# Side-chain swaps in an antibody Fv against a bacterial XRE family transcriptional regulator

The target was a bacterial XRE family transcriptional regulator.

Target sequence: MANILGEKIRKLRKEKGLTLDKLADLTGSSKSYIWELENKNPPRPSAEKLAKIAEQLETTIEFLLDEGDELSQEDAADARFYRQYRKMDSATKAKVRQIIKLWDEDT

Starting Fv, numbered sequentially along each chain: VH: QVQLVQSGAEVKKPGASVKVSCKASGYTFTSYYIHWVRQAPGQGLEWMGRIWPGNGDTKYAPRLQDRVTMTRDTSTSTVYMELSSLRSEDTAVYYCARWESDSEDYWGQGTTVTVSS VL: DVVMTQSPLSLPVTLGQPASISCKSSQSLRDDYGVDNLNWFQQRPGQSPRRLIYWASNRASGVPDRFSGSGSGTDFTLKISRVEAEDVGVYYCMQDLQEPYTFGQGTRLEIK

This is the structural model for those sequences.
Amino acid sequence: MANILGEKIRKLRKEKGLTLDKLADLTGSSKSYIWELENKNPPRPSAEKLAKIAEQLETTIEFLLDEGDELSQEDAADARFYRQYRKMDSATKAKVRQIIKLWDEDT
Amino acid sequence: QVQLVQSGAEVKKPGASVKVSCKASGYTFTSYYIHWVRQAPGQGLEWMGRIWPGNGDTKYAPRLQDRVTMTRDTSTSTVYMELSSLRSEDTAVYYCARWESDSEDYWGQGTTVTVSS
Amino acid sequence: DVVMTQSPLSLPVTLGQPASISCKSSQSLRDDYGVDNLNWFQQRPGQSPRRLIYWASNRASGVPDRFSGSGSGTDFTLKISRVEAEDVGVYYCMQDLQEPYTFGQGTRLEIK
């Protein structure tokens, strides 16, 4: 239902003054993939793709994946993870981000 | 009210260079690709290259890359295409276009460049 | 470079009749997401080109619904369901899968 990831990508892309074509060029993605990601609910991007997008939008993977307070639209496990992450202190968030980066680098 | 206005017609001799301007208005100049496409008399369209005005990044068609240079001036919202070592086969109408894969395109009016000895 | 080949190169049509233009590419235009990177442009006499179709079948904003695109991979078709006088001009297919972007030779549509 809600495409929080896609909405964040579109908002940040427009804030950086980038078109779909330019973001696709910068991330080595097809233009249609970027459009689908922003406008539909596709499967979550690979960690590699997500890292490239975050880099070009000058943001972080954790910000892109932060879904806020949409607990009622998620299964209990996913909503619990997101809520727990948001309430972590800065040091703990940094550790979680590092784990995600290490996982993405192994793919 | 997006508008691309190109400089006027040019007549050149073989071996010279030409620099065509394309002034953009009605939108955020630095946030869209500008492409250059030319059309020889009675012939089809040839993509020459493109520029990202936000940072000046360019890509050129390999056939032309040794002779074409695209630049921009963000203070005047203008892109330039310079073609050097002109030959008679460079006689064409040269178009600039704001063109993105999934959006409405906007074209300049075209600039006729005639190369004759 | 991807070679784009159109047929026919000249297309006389009676007003109100359908028209069909073929475009073939020397390699598949399908990207990794399954989208065909094929465009159709129209150039009316004395005017700059304008895009009619992107991604093989999507009409650009403001393009009448009598224009439709179809096809995939290497074979594509532009159709005009009922030709009107303002449709006179030259039609180009163009690929934007990889640079350099390349156009077909053009198809001149004329009212006979």
């Amino acid at each position: 239902m809600a495409n929080i990831l896609g909405e964040k990508i579109r908002k940040l892309r427009k804030e950086k003054g980038l078109t779909l074509d330019k973001l696709a060029d910068l991330t080595g993605s097809s233009k249609s993939y970027i459009w689908e990601l922003e406008n539909k609910n596709p499967p979550r991007p690979s960690a590699e793709k997500l890292a490239k997008i975050a880099e070009q939008l000058e943001t972080t993977i954790e910000f892109l994946l932060d879904e806020g307070d949409e607990l009622s639209q998620e299964d209990a496990a996913d909503a619990r993870f997101y809520r727990q992450y948001r309430k972590m202190d800065s040091a703990t968030k940094a550790k979680v981000r590092q784990i995600i980066k290490l996982w993405d680098e192994d793919t | 009210q997006v508008q691309l206005v190109q400089s006027g017609a040019e007549v050149k001799k073989p071996g010279a260079s030409v620099k065509v301007s394309c002034k953009a208005s009605g939108y955020t100049f630095t946030s869209y690709y500008i492409h250059w496409v030319r059309q020889a008399p009675g012939q089809g369209l040839e993509w020459m290259g493109r520029i990202w005005p936000g940072n000046g990044d360019t890509k050129y068609a390999p056939r032309l890359q040794d002779r074409v240079t695209m630049t921009r001036d963000t203070s005047t919202s203008t892109v330039y295409m310079e073609l050097s070592s002109l030959r008679s086969e460079d006689t064409a109408v040269y178009y600039c276009a704001r063109w993105e894969s999934d959006s409405e395109d906007y074209w300049g009016q075209g600039t006729t460049v005639t190369v004759s000895s | 470079d991807v070679v784009m080949t159109q047929s026919p190169l000249s297309l006389p049509v009676t007003l109100g009749q359908p028209a069909s233009i073929s475009c073939k590419s020397s390699q598949s235009l399908r990207d990794d997401y399954g989208v065909d990177n094929l465009n159709w442009f129209q150039q009316r006499p004395g005017q700059s080109p304008r895009r009619l179709i992107y991604w093989a079948s999507n009409r650009a904003s403001g393009v009448p619904d009598r224009f439709s695109g179809s096809g995939s991979g290497t074979d594509f078709t532009l159709k005009i369901s009922r030709v009107e006088a303002e449709d006179v001009g030259v039609y180009y297919c163009m690929q934007d899968l990889q640079e350099p972007y390349t156009f077909g030779q053009g198809t001149r549509l004329e009212i006979k």

All structures and effects came from comparing computed models of the interface, and none was measured.

## Heavy-chain CDR-H2 and target Lys22

In the first trial, swapping heavy-chain tryptophan 52 to glutamine was predicted to weaken binding greatly. The tryptophan had rested against target Leu18, Thr19 and Lys22, where a loop meets a helix. The variant could not be placed reliably, perhaps because a flexible polar side chain lacks the broad packing surface of an indole ring.

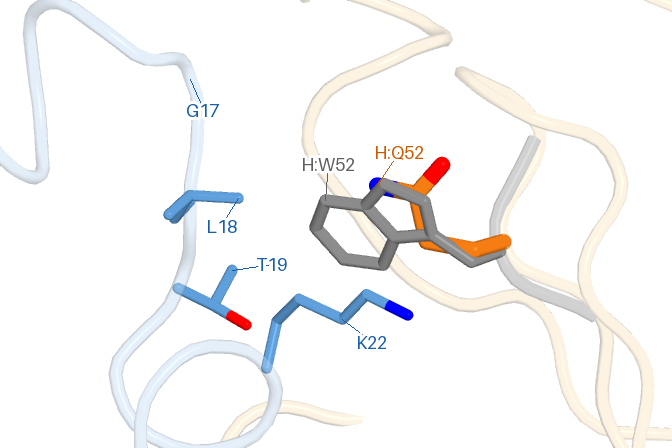
Heavy-chain tryptophan 52 (gray) to glutamine (orange), overlaid on the earlier pose, with target Gly17, Leu18, Thr19 and Lys22 in blue. In every panel, a dashed line is a polar contact in that particular model; only those that persist from model to model count as bonds in the text.

The binder was next altered by swapping heavy-chain aspartate 57 to tryptophan, and its predicted grip loosened. Asp57 had formed a salt bridge with target Lys22, which a bulky neutral ring cannot do. That loss was a plausible cause, although the variant gave no dependable structure to inspect.

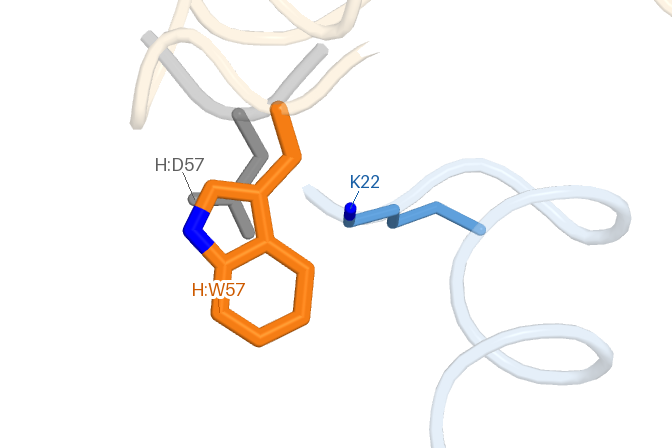
Heavy-chain aspartate 57 to tryptophan, beside target Lys22.

With heavy-chain tryptophan 52 to alanine and light-chain aspartate 31 to asparagine in place, the modelled binder fell far below the running best, still the starting design. Light-chain Asp31 had touched target Ser30 and hydrogen-bonded to target Ser32. The new pose was uncertain. Losing the indole may have been enough, but the swaps were not separated.

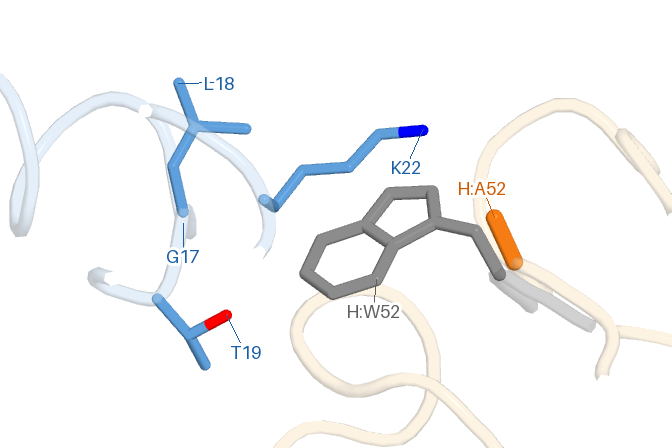
Heavy-chain tryptophan 52 to alanine, overlaid on the earlier pose near target Leu18, Thr19 and Lys22.

Swapping heavy-chain asparagine 55 to aspartate was predicted to strengthen binding, and this variant became the running best. Asn55 had made no lasting contact, whereas the similarly sized but charged Asp55 formed a salt bridge with target Lys22. Heavy-chain Asp57 gave up its own bridge and sat near the like-charged target Asp25, and heavy-chain Tyr33 lost its hydrogen bond to that aspartate. The new pairing apparently outweighed these costs.

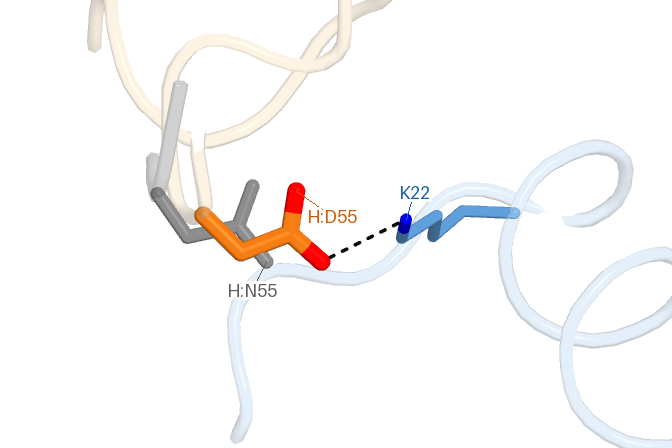
Heavy-chain asparagine 55 to aspartate, beside target Lys22.

The next trial combined heavy-chain tryptophan 52 to glutamine with light-chain aspartate 31 to glutamine. The computed grip loosened sharply, and no trustworthy pose emerged. Because the heavy-chain swap had already been very damaging alone, the result said little about the light-chain contacts with target Ser30 and Ser32.

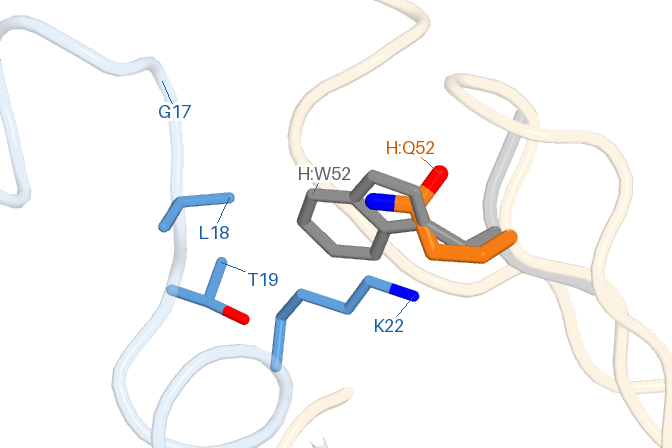
Heavy-chain tryptophan 52 to glutamine, superimposed on the earlier pose with target Leu18, Thr19 and Lys22.

## Heavy-chain CDR-H1

With heavy-chain serine 31 to tyrosine and heavy-chain tyrosine 33 to glutamine in place, the binder was predicted to trail the running best by a wide margin. Ser31 had hydrogen-bonded to the backbone of target Gly17, and Tyr33 had lain against target Asp21 and Lys22. Either crowding at the loop or loss of the ring could have contributed, but the variant's placement was too uncertain to tell.

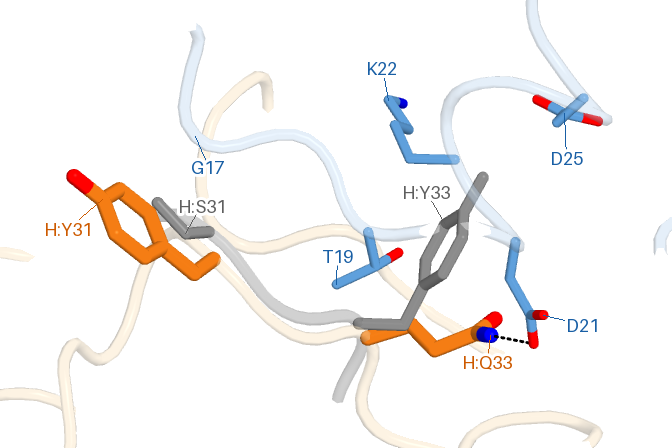
Heavy-chain serine 31 to tyrosine and tyrosine 33 to glutamine, with target Gly17, Asp21, Lys22 and Asp25.

Swapping heavy-chain tyrosine 33 to alanine alone was predicted to weaken binding severely. Again the model found no reliable arrangement. A methyl group cannot cover target Asp21 and Lys22 as the ring had, which suggested that this packing helped anchor the binder.

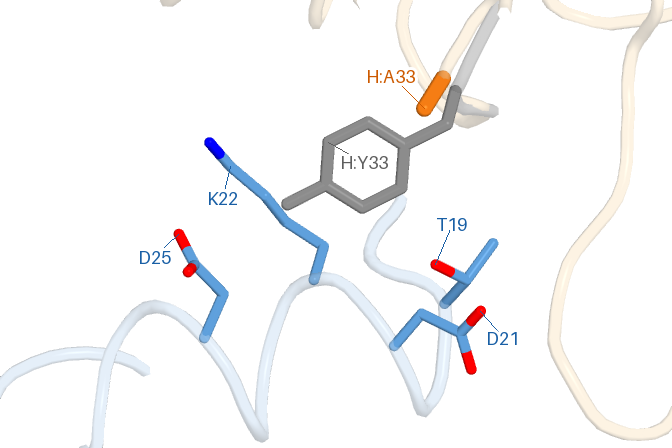
Heavy-chain tyrosine 33 to alanine, overlaid on the earlier pose near target Asp21, Lys22 and Asp25.

## The light chain and the helix around target Ser32

The binder was then altered in CDR-L1 by swapping light-chain tyrosine 33 to asparagine. Its predicted grip tightened, and the swap was carried forward. The old ring had simply leaned on target Tyr33. Asparagine kept that contact and added hydrogen bonds to target Glu36 and to the backbone and side chain of target Ser32. A compact amide, able both to donate and to accept such bonds, seemed better suited to this polar surface.

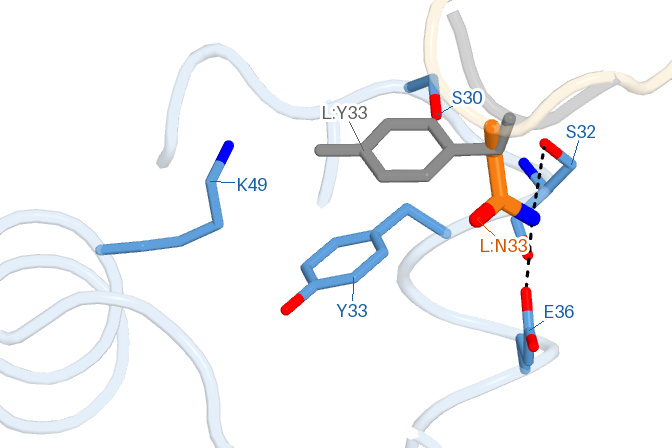
Light-chain tyrosine 33 to asparagine, with target Ser32, Tyr33 and Glu36.

With light-chain tryptophan 55 to leucine in CDR-L2, the modelled binder underperformed the running best. The tryptophan had pressed against target Ser32 and Trp35, while leucine made no persistent contact, probably for lack of reach. Light-chain Asn33 also lost a hydrogen bond to target Ser32.

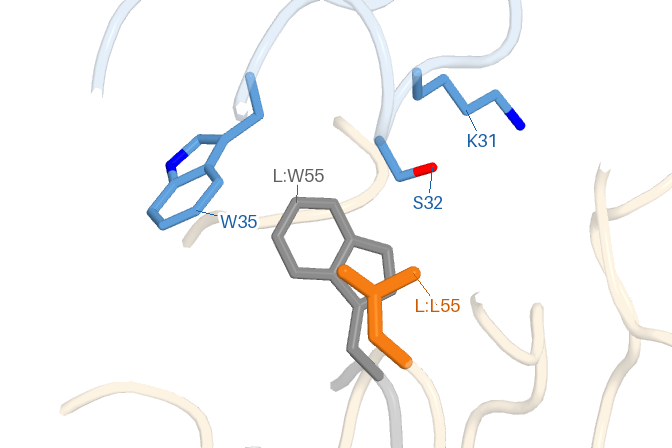
Light-chain tryptophan 55 to leucine, with target Lys31, Ser32 and Trp35.

## The heavy chain around target Thr19

Swapping heavy-chain glutamate 100 to arginine in CDR-H3 was predicted to weaken binding greatly. Glu100 had sat close to target Asp21, so a positive charge might have seemed a better match. However, it had also hydrogen-bonded to target Thr19 and packed against both residues. Arginine kept only the packing against Thr19 and formed no salt bridge, implying that glutamate's fit mattered more than the repulsion.

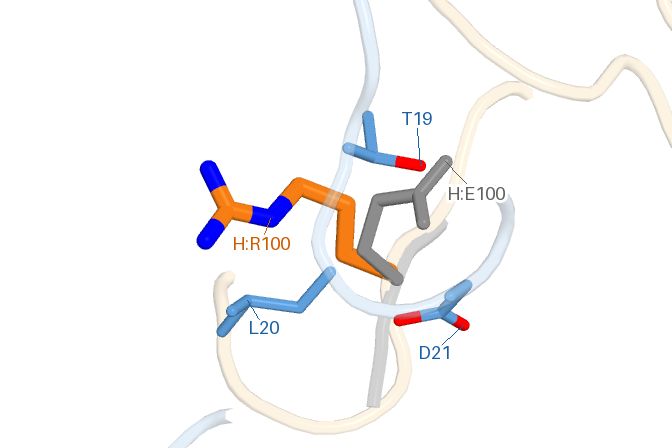
Heavy-chain glutamate 100 to arginine, with target Thr19, Leu20 and Asp21.

Another trial swapped heavy-chain tryptophan 52 to tyrosine, and the computed grip loosened. Tyrosine still lay against target Lys22 and added hydrogen bonds to the backbone of target Gly17 and Thr19, but the packing against target Leu18 and Thr19 was gone. The penalty was milder than with glutamine, consistent with a smaller aromatic ring replacing only part of the indole's surface.

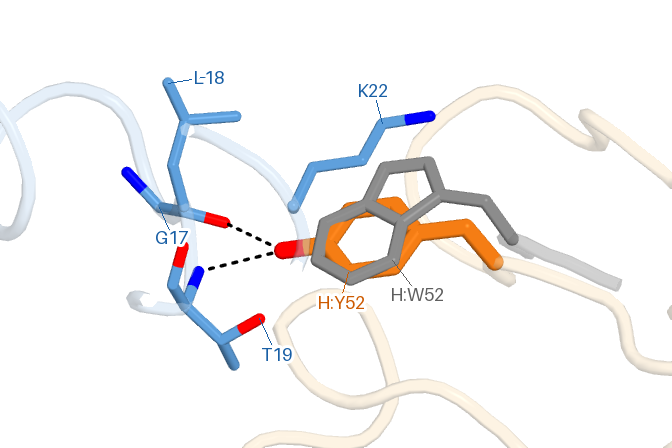
Heavy-chain tryptophan 52 to tyrosine, with target Gly17, Leu18, Thr19 and Lys22.

## CDR-L1 and the CDR3 loops

With light-chain valine 35 to leucine in place, the binder was predicted to fall short of the running best. Valine had touched only target Ser32, whereas leucine also reached target Trp35 and Glu36. Polar contacts appeared elsewhere, including a salt bridge from light-chain Asp32 to target Lys49, but light-chain Asn33 lost a hydrogen bond to target Ser32. The extra bulk may have disturbed a more valuable interaction than those it added.

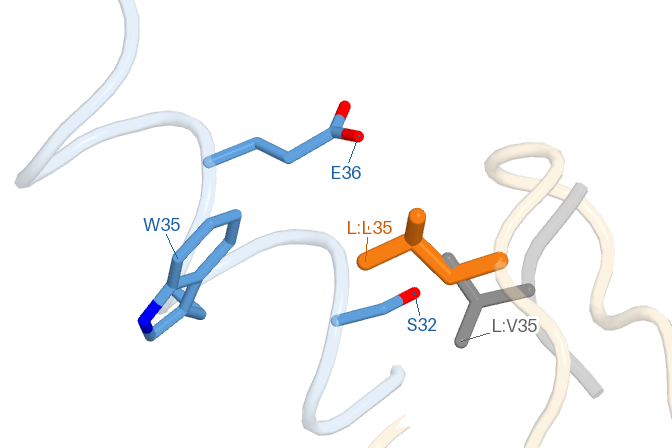
Light-chain valine 35 to leucine, with target Ser32, Trp35 and Glu36.

Swapping heavy-chain tryptophan 99 to phenylalanine left predicted binding about the same, and it was not kept. Neither ring engaged the target consistently, which probably explained the tolerance. The bridge between light-chain Asp32 and target Lys49 appeared again, without evident benefit.

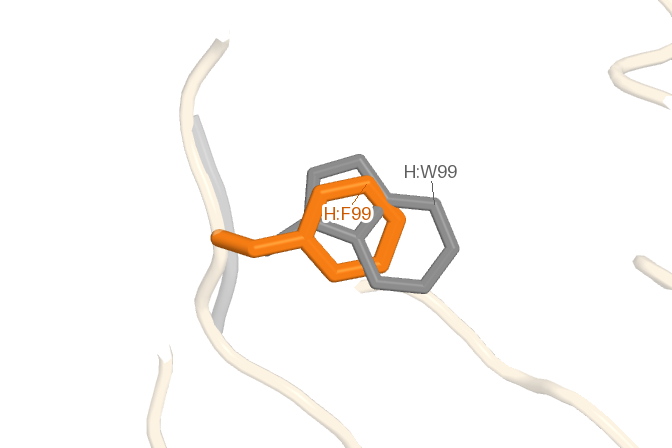
Heavy-chain tryptophan 99 to phenylalanine, with no target residue near enough to show.

The binder was altered by swapping light-chain asparagine 33 back to tyrosine and light-chain tyrosine 101 to glutamate. Its modelled grip was thereby loosened. The restored tyrosine touched target Ser30 and Tyr33 but lacked the amide's hydrogen bonds. In CDR-L3, Tyr101 had hydrogen-bonded to target Lys31, while glutamate found no stable partner despite its complementary charge. The reversal undid an earlier gain, so the glutamate's own effect remained unclear.

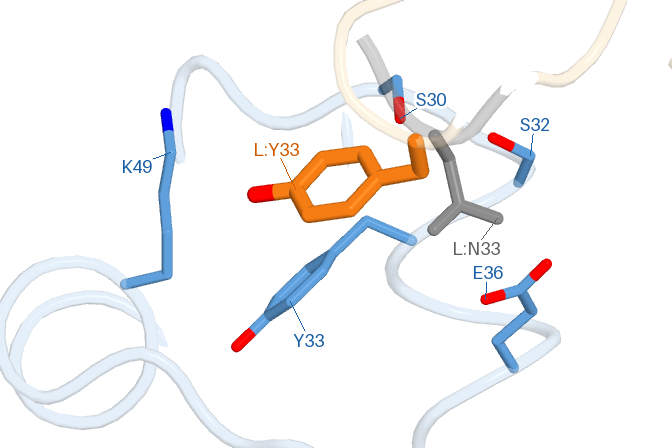
Light-chain asparagine 33 to tyrosine, with target Ser30, Ser32, Tyr33 and Glu36.

With heavy-chain aspartate 102 to threonine and light-chain aspartate 36 to serine in place, the binder was predicted to outbind the running best, and both swaps were kept. Heavy-chain Asp102 had sat near the like-charged target Asp21, whereas neutral threonine only grazed target Leu20. Light-chain position 36 had no lasting contact before or after. Relief of repulsion was a reasonable explanation, although neither swap was tested alone.

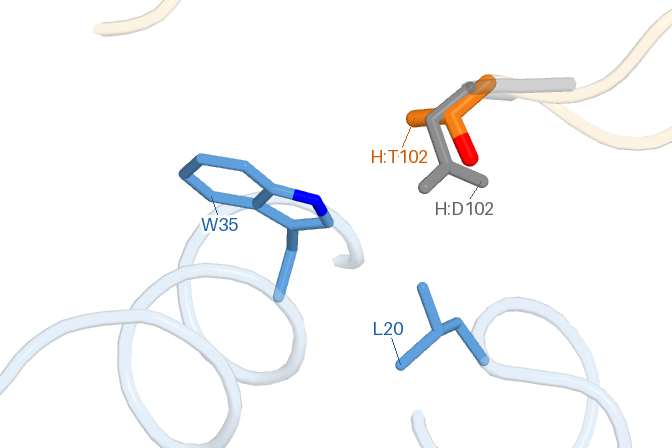
Heavy-chain aspartate 102 to threonine, with target Leu20 and Trp35.

Swapping heavy-chain glutamate 100 to lysine was predicted to weaken binding sharply. Lysine lost the hydrogen bond and packing with target Thr19 and merely brushed target Asp21. Light-chain Asn33 also lost contacts with target Ser32. As with arginine, a positive charge did not appear to compensate for the lost glutamate interactions.

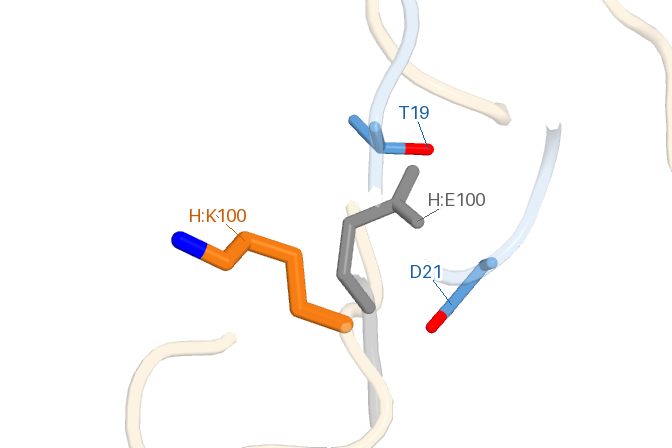
Heavy-chain glutamate 100 to lysine, with target Thr19 and Asp21.

## The whole interface

The best design overall carried heavy-chain asparagine 55 to aspartate and aspartate 102 to threonine, with light-chain tyrosine 33 to asparagine and aspartate 36 to serine. It ranked far above the starting design in the predictions, and its interface was modelled with confidence.

Final Fv: VH: QVQLVQSGAEVKKPGASVKVSCKASGYTFTSYYIHWVRQAPGQGLEWMGRIWPGDGDTKYAPRLQDRVTMTRDTSTSTVYMELSSLRSEDTAVYYCARWESTSEDYWGQGTTVTVSS VL: DVVMTQSPLSLPVTLGQPASISCKSSQSLRDDNGVSNLNWFQQRPGQSPRRLIYWASNRASGVPDRFSGSGSGTDFTLKISRVEAEDVGVYYCMQDLQEPYTFGQGTRLEIK

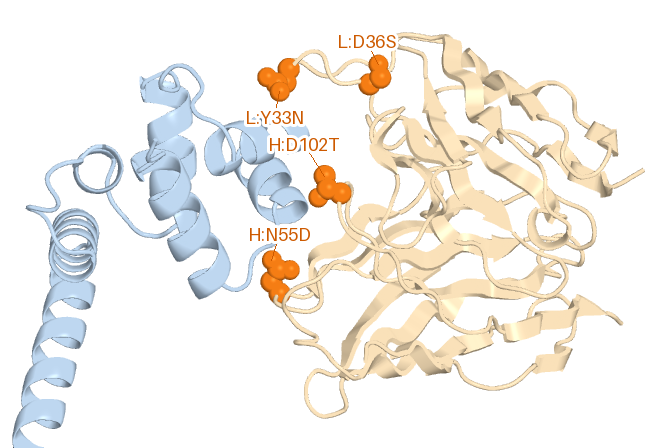
The final complex, with the target in pale blue, the binder in pale orange and side chains that differ from the start as orange spheres.

Along target Leu18 to Lys22, the predictions favored broad aromatic packing from heavy-chain Trp52 and Tyr33, a hydrogen-bonding glutamate at heavy-chain position 100 for target Thr19, and an aspartate at heavy-chain position 55 for target Lys22. Along target Ser32 to Glu36, they favored a small amide at light-chain position 33, compact light-chain Val35 and the large ring of light-chain Trp55. Neutral residues at heavy-chain position 102 and light-chain position 36 were preferred to aspartates when changed together.

The predictions argued against shrinking heavy-chain Trp52, heavy-chain Tyr33 or light-chain Trp55, against added bulk at heavy-chain position 57 or light-chain position 35, and against making heavy-chain position 100 basic merely because a target aspartate lay nearby.